The target is dynein light chain 2, cytoplasmic: MSDRKAVIKNADMSEDMQQDAVDCATQAMEKYNIEKDIAAYIKKEFDKKYNPTWHCIVGRNFGSYVTHETKHFIYFYLGQVAILLFKSG

The starting binder is a nanobody, numbered sequentially along its chain: DVQLVESGGGLVQPGGSLRLSCVASGFTIRKYFMGWVRQAPGKGLEWVSYILVGFLLLYADSVEGRFAISRDNAKNTLYLQMNRLKPEDTAVYYCAKEYSHDLLVLGSPSFIAGQGTQVTVSS

Here is the predicted structure of the unmutated complex.
């Protein structure tokens, strides 16, 4: 199916949650071609499993980031797609 | 009505600085993904910087270390401090409010913007 390599760049969440994020993103990319739909799928699945409110940012590359006051986050690549998923509230 | 009014652009020499402002009305900027995008002559829109909920800041590689995004929630105003400006920074800069509270796709427009403010970097 997908041969995309997952590379976790930074994370503040359990290893099980990290694996769930990668698996969820893999499923989203198998199901959708549009980045907006991919982001929406991941956010919705995490809201269901880990309670609201999750935010999902998708892009080809991010420049720099500075994070503060997020409860949990993961920043990873799946193939050429960069994904930042984090919880606020 | 939602309105964004950009200001602070102008003509500046290479290496100079400018501070852009964006006054928002009709909504509270604190609750939204807010950012700056720009359009150089003859080019498409390019995202520059975003400030997200939870004080997460994003910068495009081309501006990292030179630009700083911030906001003043009491004034409902977004700022972009631009330092060490280069000729390639010449563009119309737009303040952007993302429609989604939870999702952002960098490089794909999904926002409302103001009229823009022209920044010209030339000797």
């Amino acid at each position: 199916m997908s041969d995309r390599k997952a590379v976790i760049k930074n994370a503040d969440m359990s290893e099980d949650m990290q694996q769930d994020a990668v698996d969820c993103a893999t499923q989203a990319m198998e199901k959708y071609n549009i980045e907006k739909d991919i982001a929406a799928y991941i956010k919705k699945e995490f809201d269901k499993k880990y309670n609201p409110t999750w935010h999902c940012i998708v892009g080809r590359n991010f420049g720099s980031y500075v994070t503060h006051e997020t409860k949990h986050f993961i920043y990873f690549y799946l193939g050429q797609v960069a994904i930042l998923l984090f919880k606020s509230g | 009505d939602v309105q964004l009014v950009e200001s602070g652009g102008g003509l500046v020499q290479p290496g100079g600085s400018l501070r852009l402002s964006c006054v928002a009305s009709g909504f509270t900027i604190r609750k939204y993904f807010m950012g700056w995008v720009r359009q150089a002559p003859g080019k498409g829109l390019e995202w520059v910087s975003y400030i997200l909920v939870g004080f997460l800041l994003l910068y495009a590689d081309s501006v990292e270390g030179r630009f700083a995004i911030s906001r003043d929630n009491a004034k409902n105003t977004l700022y972009l401090q631009m330092n060490r400006l280069k000729p390639e920074d010449t563009a119309v800069y737009y303040c952007a409010k993302e429609y989604s509270h939870d999702l952002l796709v960098l490089g794909s427009p999904s926002f409302i913007a103001g009229q823009g403010t022209q920044v010209t970097v030339s000797s």

All structures and changes in binding described here are computed predictions, not measurements.

## Mutant 1: S110->E

Should the binder mutation S110->E be avoided? No, it is predicted to boost binding. Serine only grazes target K36, whereas the longer, negatively charged glutamate forms a salt bridge with this helix lysine, which probably explains the gain. Binder D61 also picks up a hydrogen bond to target N61. This mutant becomes the template, the best design so far, on which further mutations are made and judged.

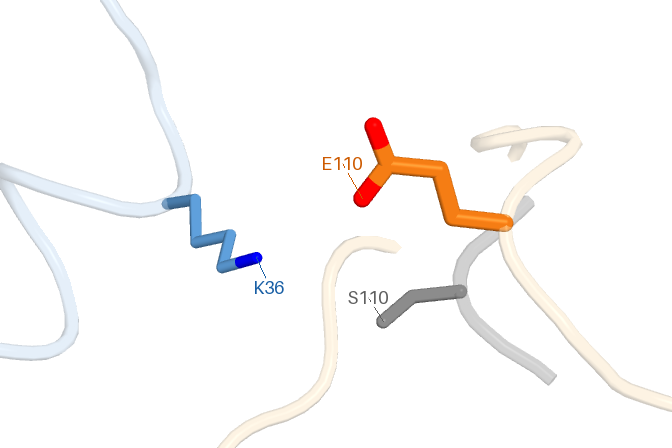
S110->E beside target K36, with the old side chain gray, the new one orange and target residues blue. Dashes in these pictures mark polar contacts in a single prediction; the discussion ignores those that don't recur across predictions.

## Mutant 2: L106->Y

If the L106->Y mutant were built, would it outbind the template? Probably not; it is predicted to fall far short. Leucine rests against target I57 and F62 and makes a backbone hydrogen bond with target V58. With tyrosine, no reliable bound arrangement emerges, suggesting that a large ring with a polar tip fits this hydrophobic site poorly.

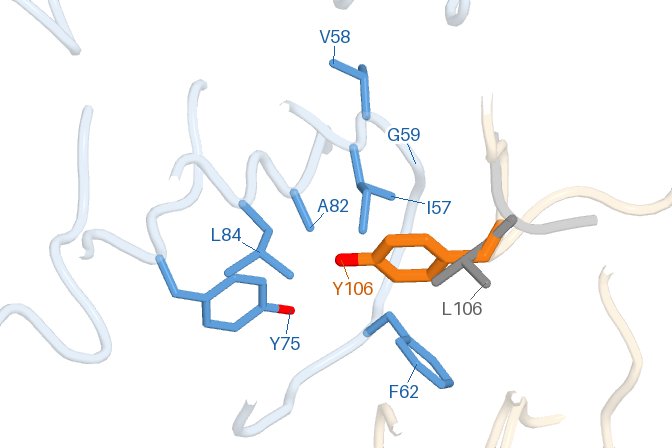
L106->Y among target I57, V58, F62, Y75 and L84.

## Mutant 3: V53->L and L103->V

Do V53->L and L103->V together make a weaker or stronger partner for the target? Stronger, by prediction. Binder residue 53 keeps its contact with target H55 but leaves F86. Binder residue 103, which lay against A39, A40 and K43 of the target helix, retains only A39, and binder D102 loses its hydrogen bond to target H55. These losses do not explain the improvement, and neither mutation can be credited alone. Both enter the template.

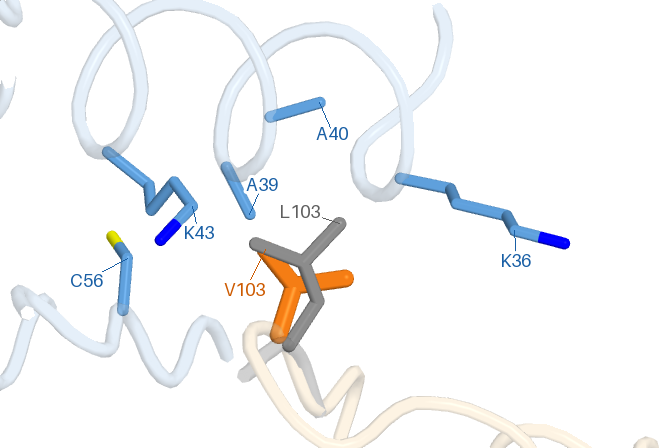
L103->V beside target A39, A40 and K43.

## Mutant 4: V103->G

What is the call on V103->G: keep, cut or indifferent? Cut; predicted binding worsens sharply. Valine sits against target A39, while the glycine mutant cannot be placed with confidence. Leucine and valine both offer the helix a nonpolar surface, and glycine probably removes that support while loosening the binder's loop.

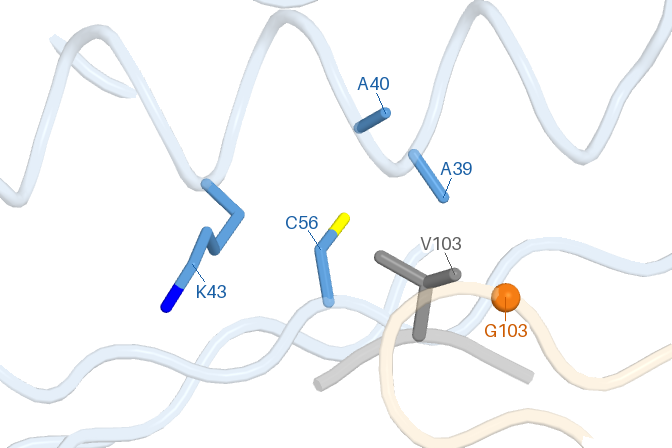
V103->G near target A39, A40, K43 and C56.

## Mutant 5: V105->P

Is binding preserved in the V105->P mutant? No, it is predicted to be greatly reduced. Proline touches target E35 and K36, as valine does, but contacts shift elsewhere. Binder L57 and Y59 lose backbone hydrogen bonds to target V66 and S64, respectively, while binder F55 gains one to target T67. Proline's constrained backbone may reshape the loop and alter how the whole binder sits.

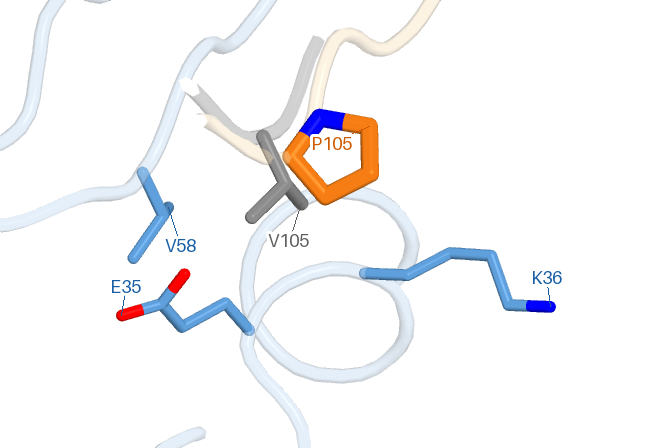
V105->P beside target E35, K36 and V58.

## Mutant 6: F55->G and E110->P

Should the pairing of F55->G with E110->P be avoided? Yes, modelled binding drops steeply. In the template, binder F55 leans on target T70 and bonds through its backbone to target H68, while binder E110 pairs with target K36. The mutant has no dependable pose. Losing the ring, losing the charge or altering backbone flexibility could each contribute.

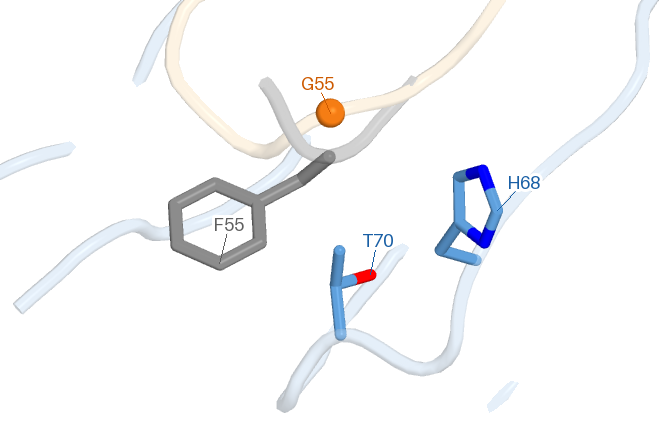
F55->G near target H68 and T70, with the mutant laid onto the template's pose.

## Mutant 7: L52->Y

Would an L52->Y mutant, once built, beat the template? Probably not; its computed binding is weaker. Leucine covers the target strand residues I57 and F86. Tyrosine keeps F86 but trades I57 for packing and a hydrogen bond with target H55, which binder F33 and L53 no longer touch. The ring seems to displace its neighbours, at a cost the new bond does not repay.

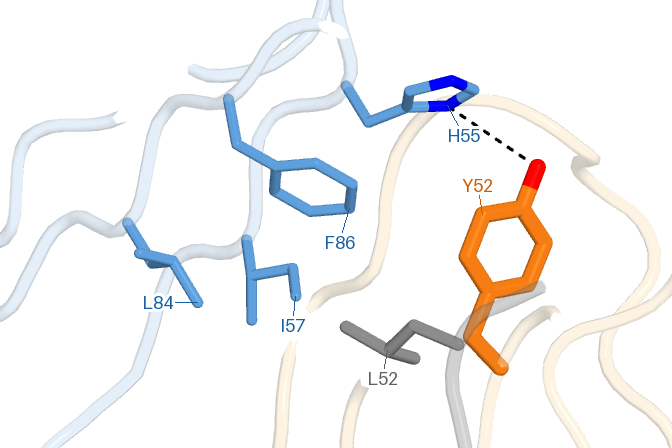
L52->Y against target H55, I57, L84 and F86.

## Mutant 8: D102->G and V103->G

Is the binder a weaker or stronger partner with D102->G and V103->G? Much weaker, the prediction suggests. Binder D102 has a salt bridge to target K43 and a backbone bond to target C56, and binder V103 meets target A39. With both side chains gone, no convincing complex is found. V103->G is already very damaging alone, so this says little about D102 itself.

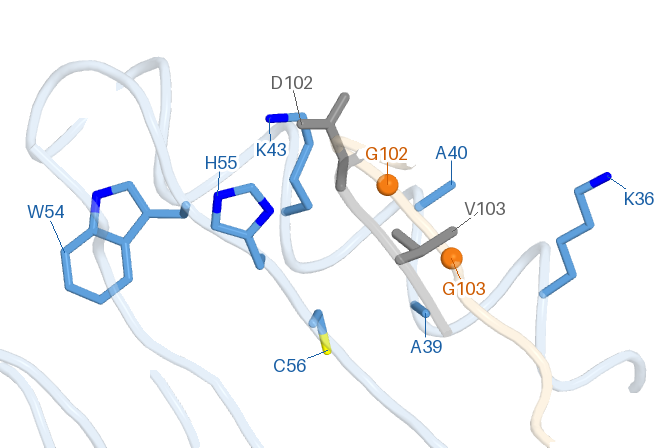
D102->G and V103->G near target A39, K43, H55 and C56.

## Mutant 9: L58->D

Is L58->D one to keep, one to cut or a matter of indifference? Cut it; binding is expected to be far worse. Leucine lies against the ring of target Y65, and the aspartate mutant has no trustworthy placement. A short, charged side chain probably cannot replace that hydrophobic contact and is costly to shield from water.

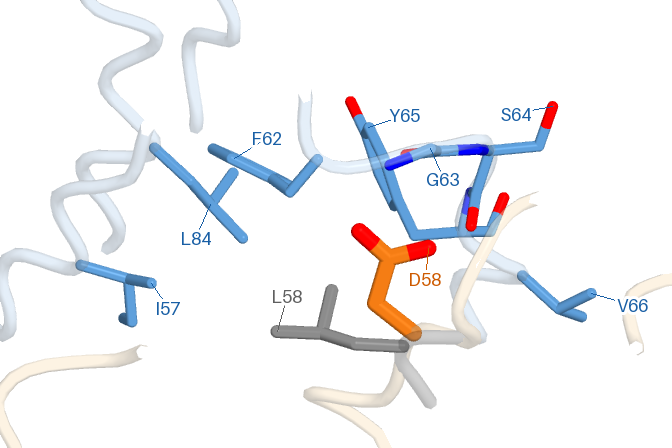
L58->D near target F62, S64 and Y65, with the mutant overlaid on the template's pose.

## Mutant 10: L104->E

Does binding survive L104->E intact? No, the predicted loss is large. Binder L104 pairs its backbone with C56 and V58 of a target strand and lays its side chain on target I57. Glutamate leaves the binder's position uncertain, plausibly because a charge next to nonpolar I57 disfavours this close pairing.

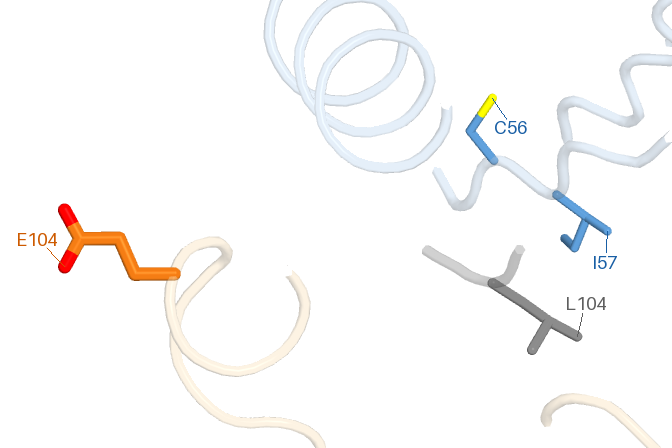
L104->E beside target C56 and I57, with the mutant placed in the template's pose.

## Mutant 11: L104->W

Should L104->W be avoided? Yes, computed binding falls heavily. Tryptophan retains leucine's backbone bonds to target C56 and V58 and its contact with target I57. However, binder F33 and L53 come away from target H55, and binder L52 from target F86. The bulky ring may push that neighbouring patch out of place, and new hydrogen bonds to target T67 apparently do not compensate.

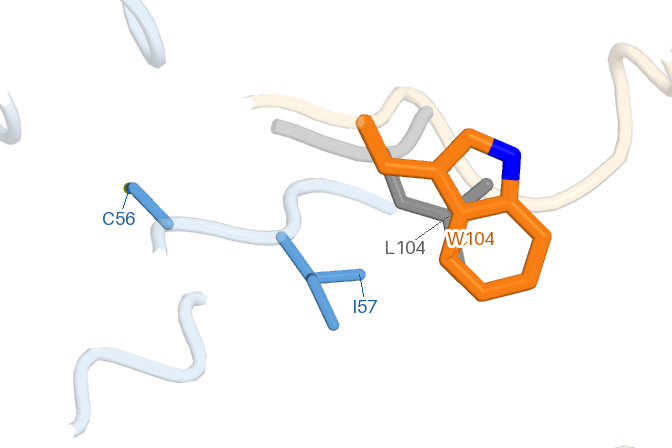
L104->W beside target C56 and I57.

## Mutant 12: F33->Y and G54->I

Assuming a mutant with F33->Y and G54->I were built, would it beat the template? Probably not; they are predicted to be about even. Binder residue 33 swaps packing on target H55 for a hydrogen bond to it and reaches target I57. Binder G54 only brushes target H68, and isoleucine finds no lasting contact. Elsewhere, binder V103 gains target K43, while binder L52 and L53 lose target F86 and H55, respectively. Gains and losses may cancel, and neither mutation is carried forward.

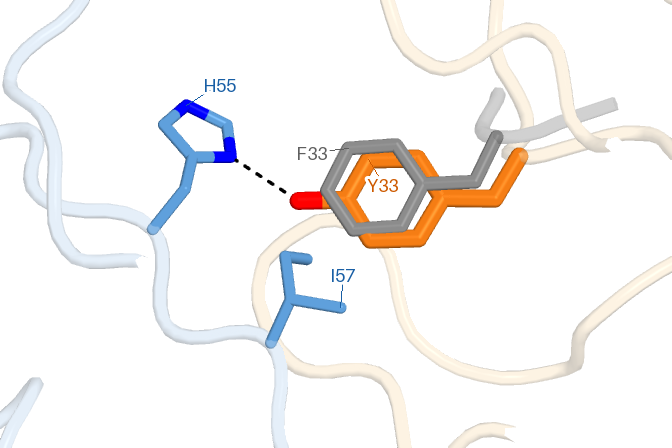
F33->Y beside target H55 and I57.

## Mutant 13: L56->F

Is the L56->F mutant a weaker or stronger partner for the target? Stronger, as modelled. Leucine touches target T67, T70 and F86. Phenylalanine gives up T67 but adds target Y65, V66, F73 and L84, so its ring appears to fill this largely hydrophobic groove more completely. Backbone bonding also shifts: binder G54 and F55 now bond to target T67, and binder L57 moves from target V66 to Y65. The mutation joins the template.

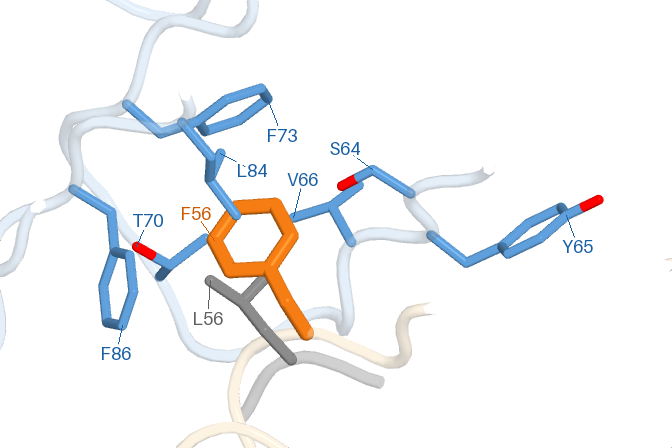
L56->F among target Y65, V66, T70, F73, L84 and F86.

## Mutant 14: L106->F

Keep, cut or indifferent: where does L106->F fall? Cut; predicted binding is much poorer. Phenylalanine holds the backbone bond to target V58 and the contact with target F62, but loses leucine's packing against target I57 and G59. Since tyrosine also fares badly here, the likely problem is the ring's size and flat shape, with or without a hydroxyl.

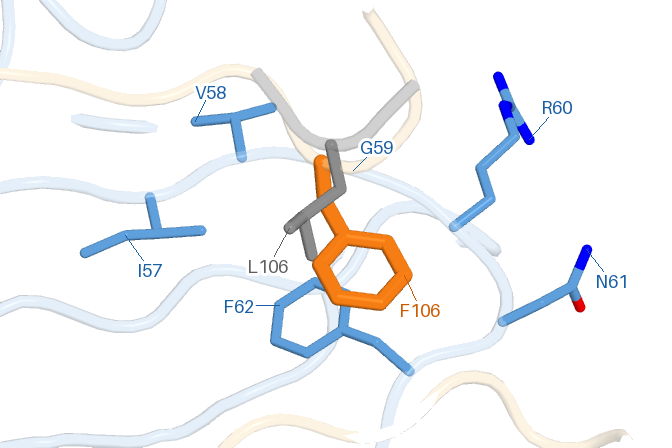
L106->F beside target I57, V58, G59 and F62.

## Mutant 15: F56->L and D102->G

Is binding preserved when F56->L accompanies D102->G? No, it is expected to fall a long way. Returning binder residue 56 to leucine regains target T67 but surrenders target Y65, V66, T70 and F73. Glycine at binder position 102 keeps the backbone bond to target C56 but loses the salt bridge and packing with target K43. The first mutation reverses an earlier gain and the second plausibly adds to the cost, though their shares are unresolved.

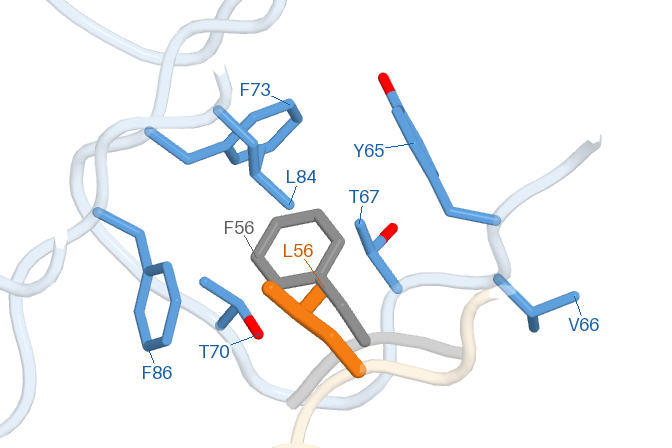
F56->L among target Y65, V66, T67, F73, L84 and F86.

## Mutant 16: V105->L

Should V105->L be avoided? Yes, predicted binding drops markedly. Leucine keeps valine's contacts with target E35 and K36 and even reaches target V58, but binder V103 loses target A40 and binder F56 loses target Y65. These small shifts do not fully explain so large a drop. Together with the proline result, it suggests that valine's compact, branched shape suits the space beside the helix.

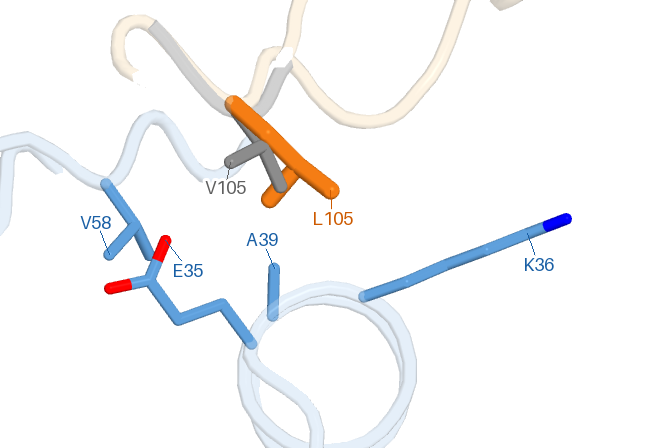
V105->L near target E35, K36, A39 and V58.

## Mutant 17: L52->W

If built, would the L52->W mutant bind better than the template? Probably not; it is computed to trail far behind. Tryptophan keeps target F86 and adds H55 and S88, but abandons target I57. As with tyrosine, binder F33 and L53 lose target H55. Both rings seem to crowd a patch that leucine shares comfortably with its neighbours.

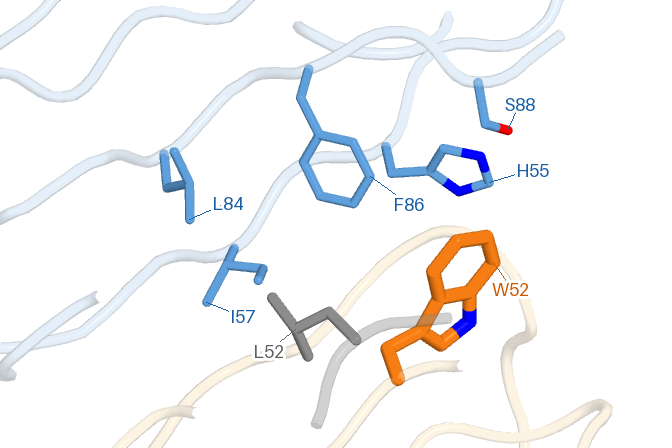
L52->W against target H55, I57, F86 and S88.

## Mutant 18: L57->E and L106->F

Do L57->E and L106->F yield a weaker or stronger partner? Far weaker, according to the prediction. Binder residue 57 keeps its backbone bond to target Y65 and, as glutamate, also touches target T67. Binder F106 again misses target I57 and G59. L106->F alone could account for the outcome, so L57->E offers no rescue, but its own effect is unknown.

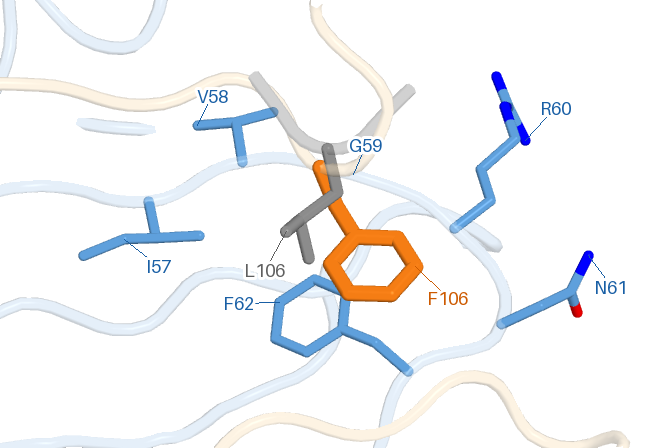
L106->F in the double mutant, beside target I57, V58, G59 and F62.

## Mutant 19: F56->Q

What is the verdict on F56->Q: keep, cut or indifferent? Cut; modelled binding worsens severely. Phenylalanine nestles among target Y65, V66, T70, F73, L84 and F86, whereas the glutamine mutant settles into no clear pose. A polar amide is probably a poor match for a groove that accepts leucine and prefers phenylalanine.

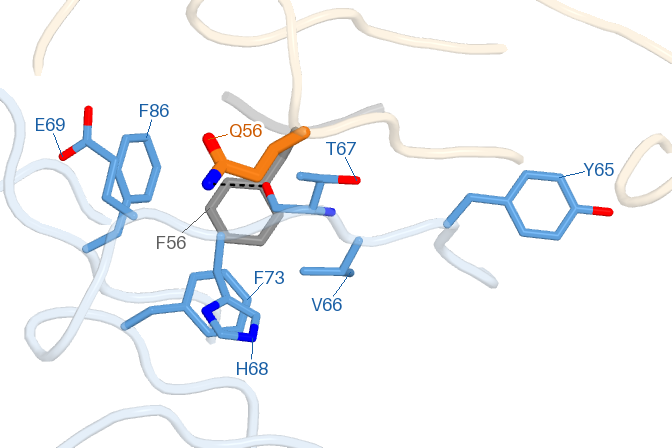
F56->Q near target Y65, V66, T67, F73 and F86.

## What the predictions favor

The best design overall carries V53->L, L56->F, L103->V and S110->E, and is predicted to bind far better than the starting nanobody.

Its sequence is: DVQLVESGGGLVQPGGSLRLSCVASGFTIRKYFMGWVRQAPGKGLEWVSYILLGFFLLYADSVEGRFAISRDNAKNTLYLQMNRLKPEDTAVYYCAKEYSHDVLVLGSPEFIAGQGTQVTVSS

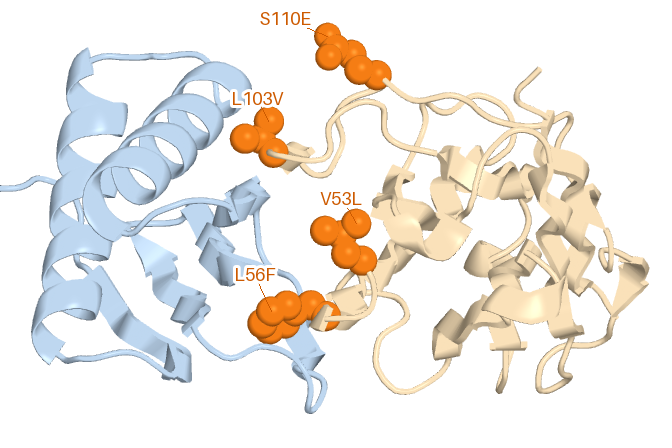
The whole final complex, with the target pale blue, the binder pale orange and side chains that differ from the start as orange spheres.

The predictions favor a binder that pairs its backbone with the target along two stretches. Binder D102, L104 and L106 bond to target C56 and V58, while binder F55, L57 and Y59 bond to target T67, Y65 and G63.

Around that frame, side chains need the appropriate size as well as hydrophobic character. Binder position 56 does best with phenylalanine, in the groove lined by target F73, L84 and F86. Binder positions 52, 104 and 106, which surround target I57, favor leucine over every aromatic ring tried. Along the target helix, the predictions favor compact valines at binder positions 103 and 105, although V103 is supported as an improvement only together with L53. They also favor glutamate at binder position 110 opposite target K36 and, less certainly, aspartate at 102 opposite target K43.

In the binder, the predictions argue against aromatic bulk at 52, 104 and 106, polar or charged replacements at 56, 58 and 104, glycine at 103, and proline or leucine at 105.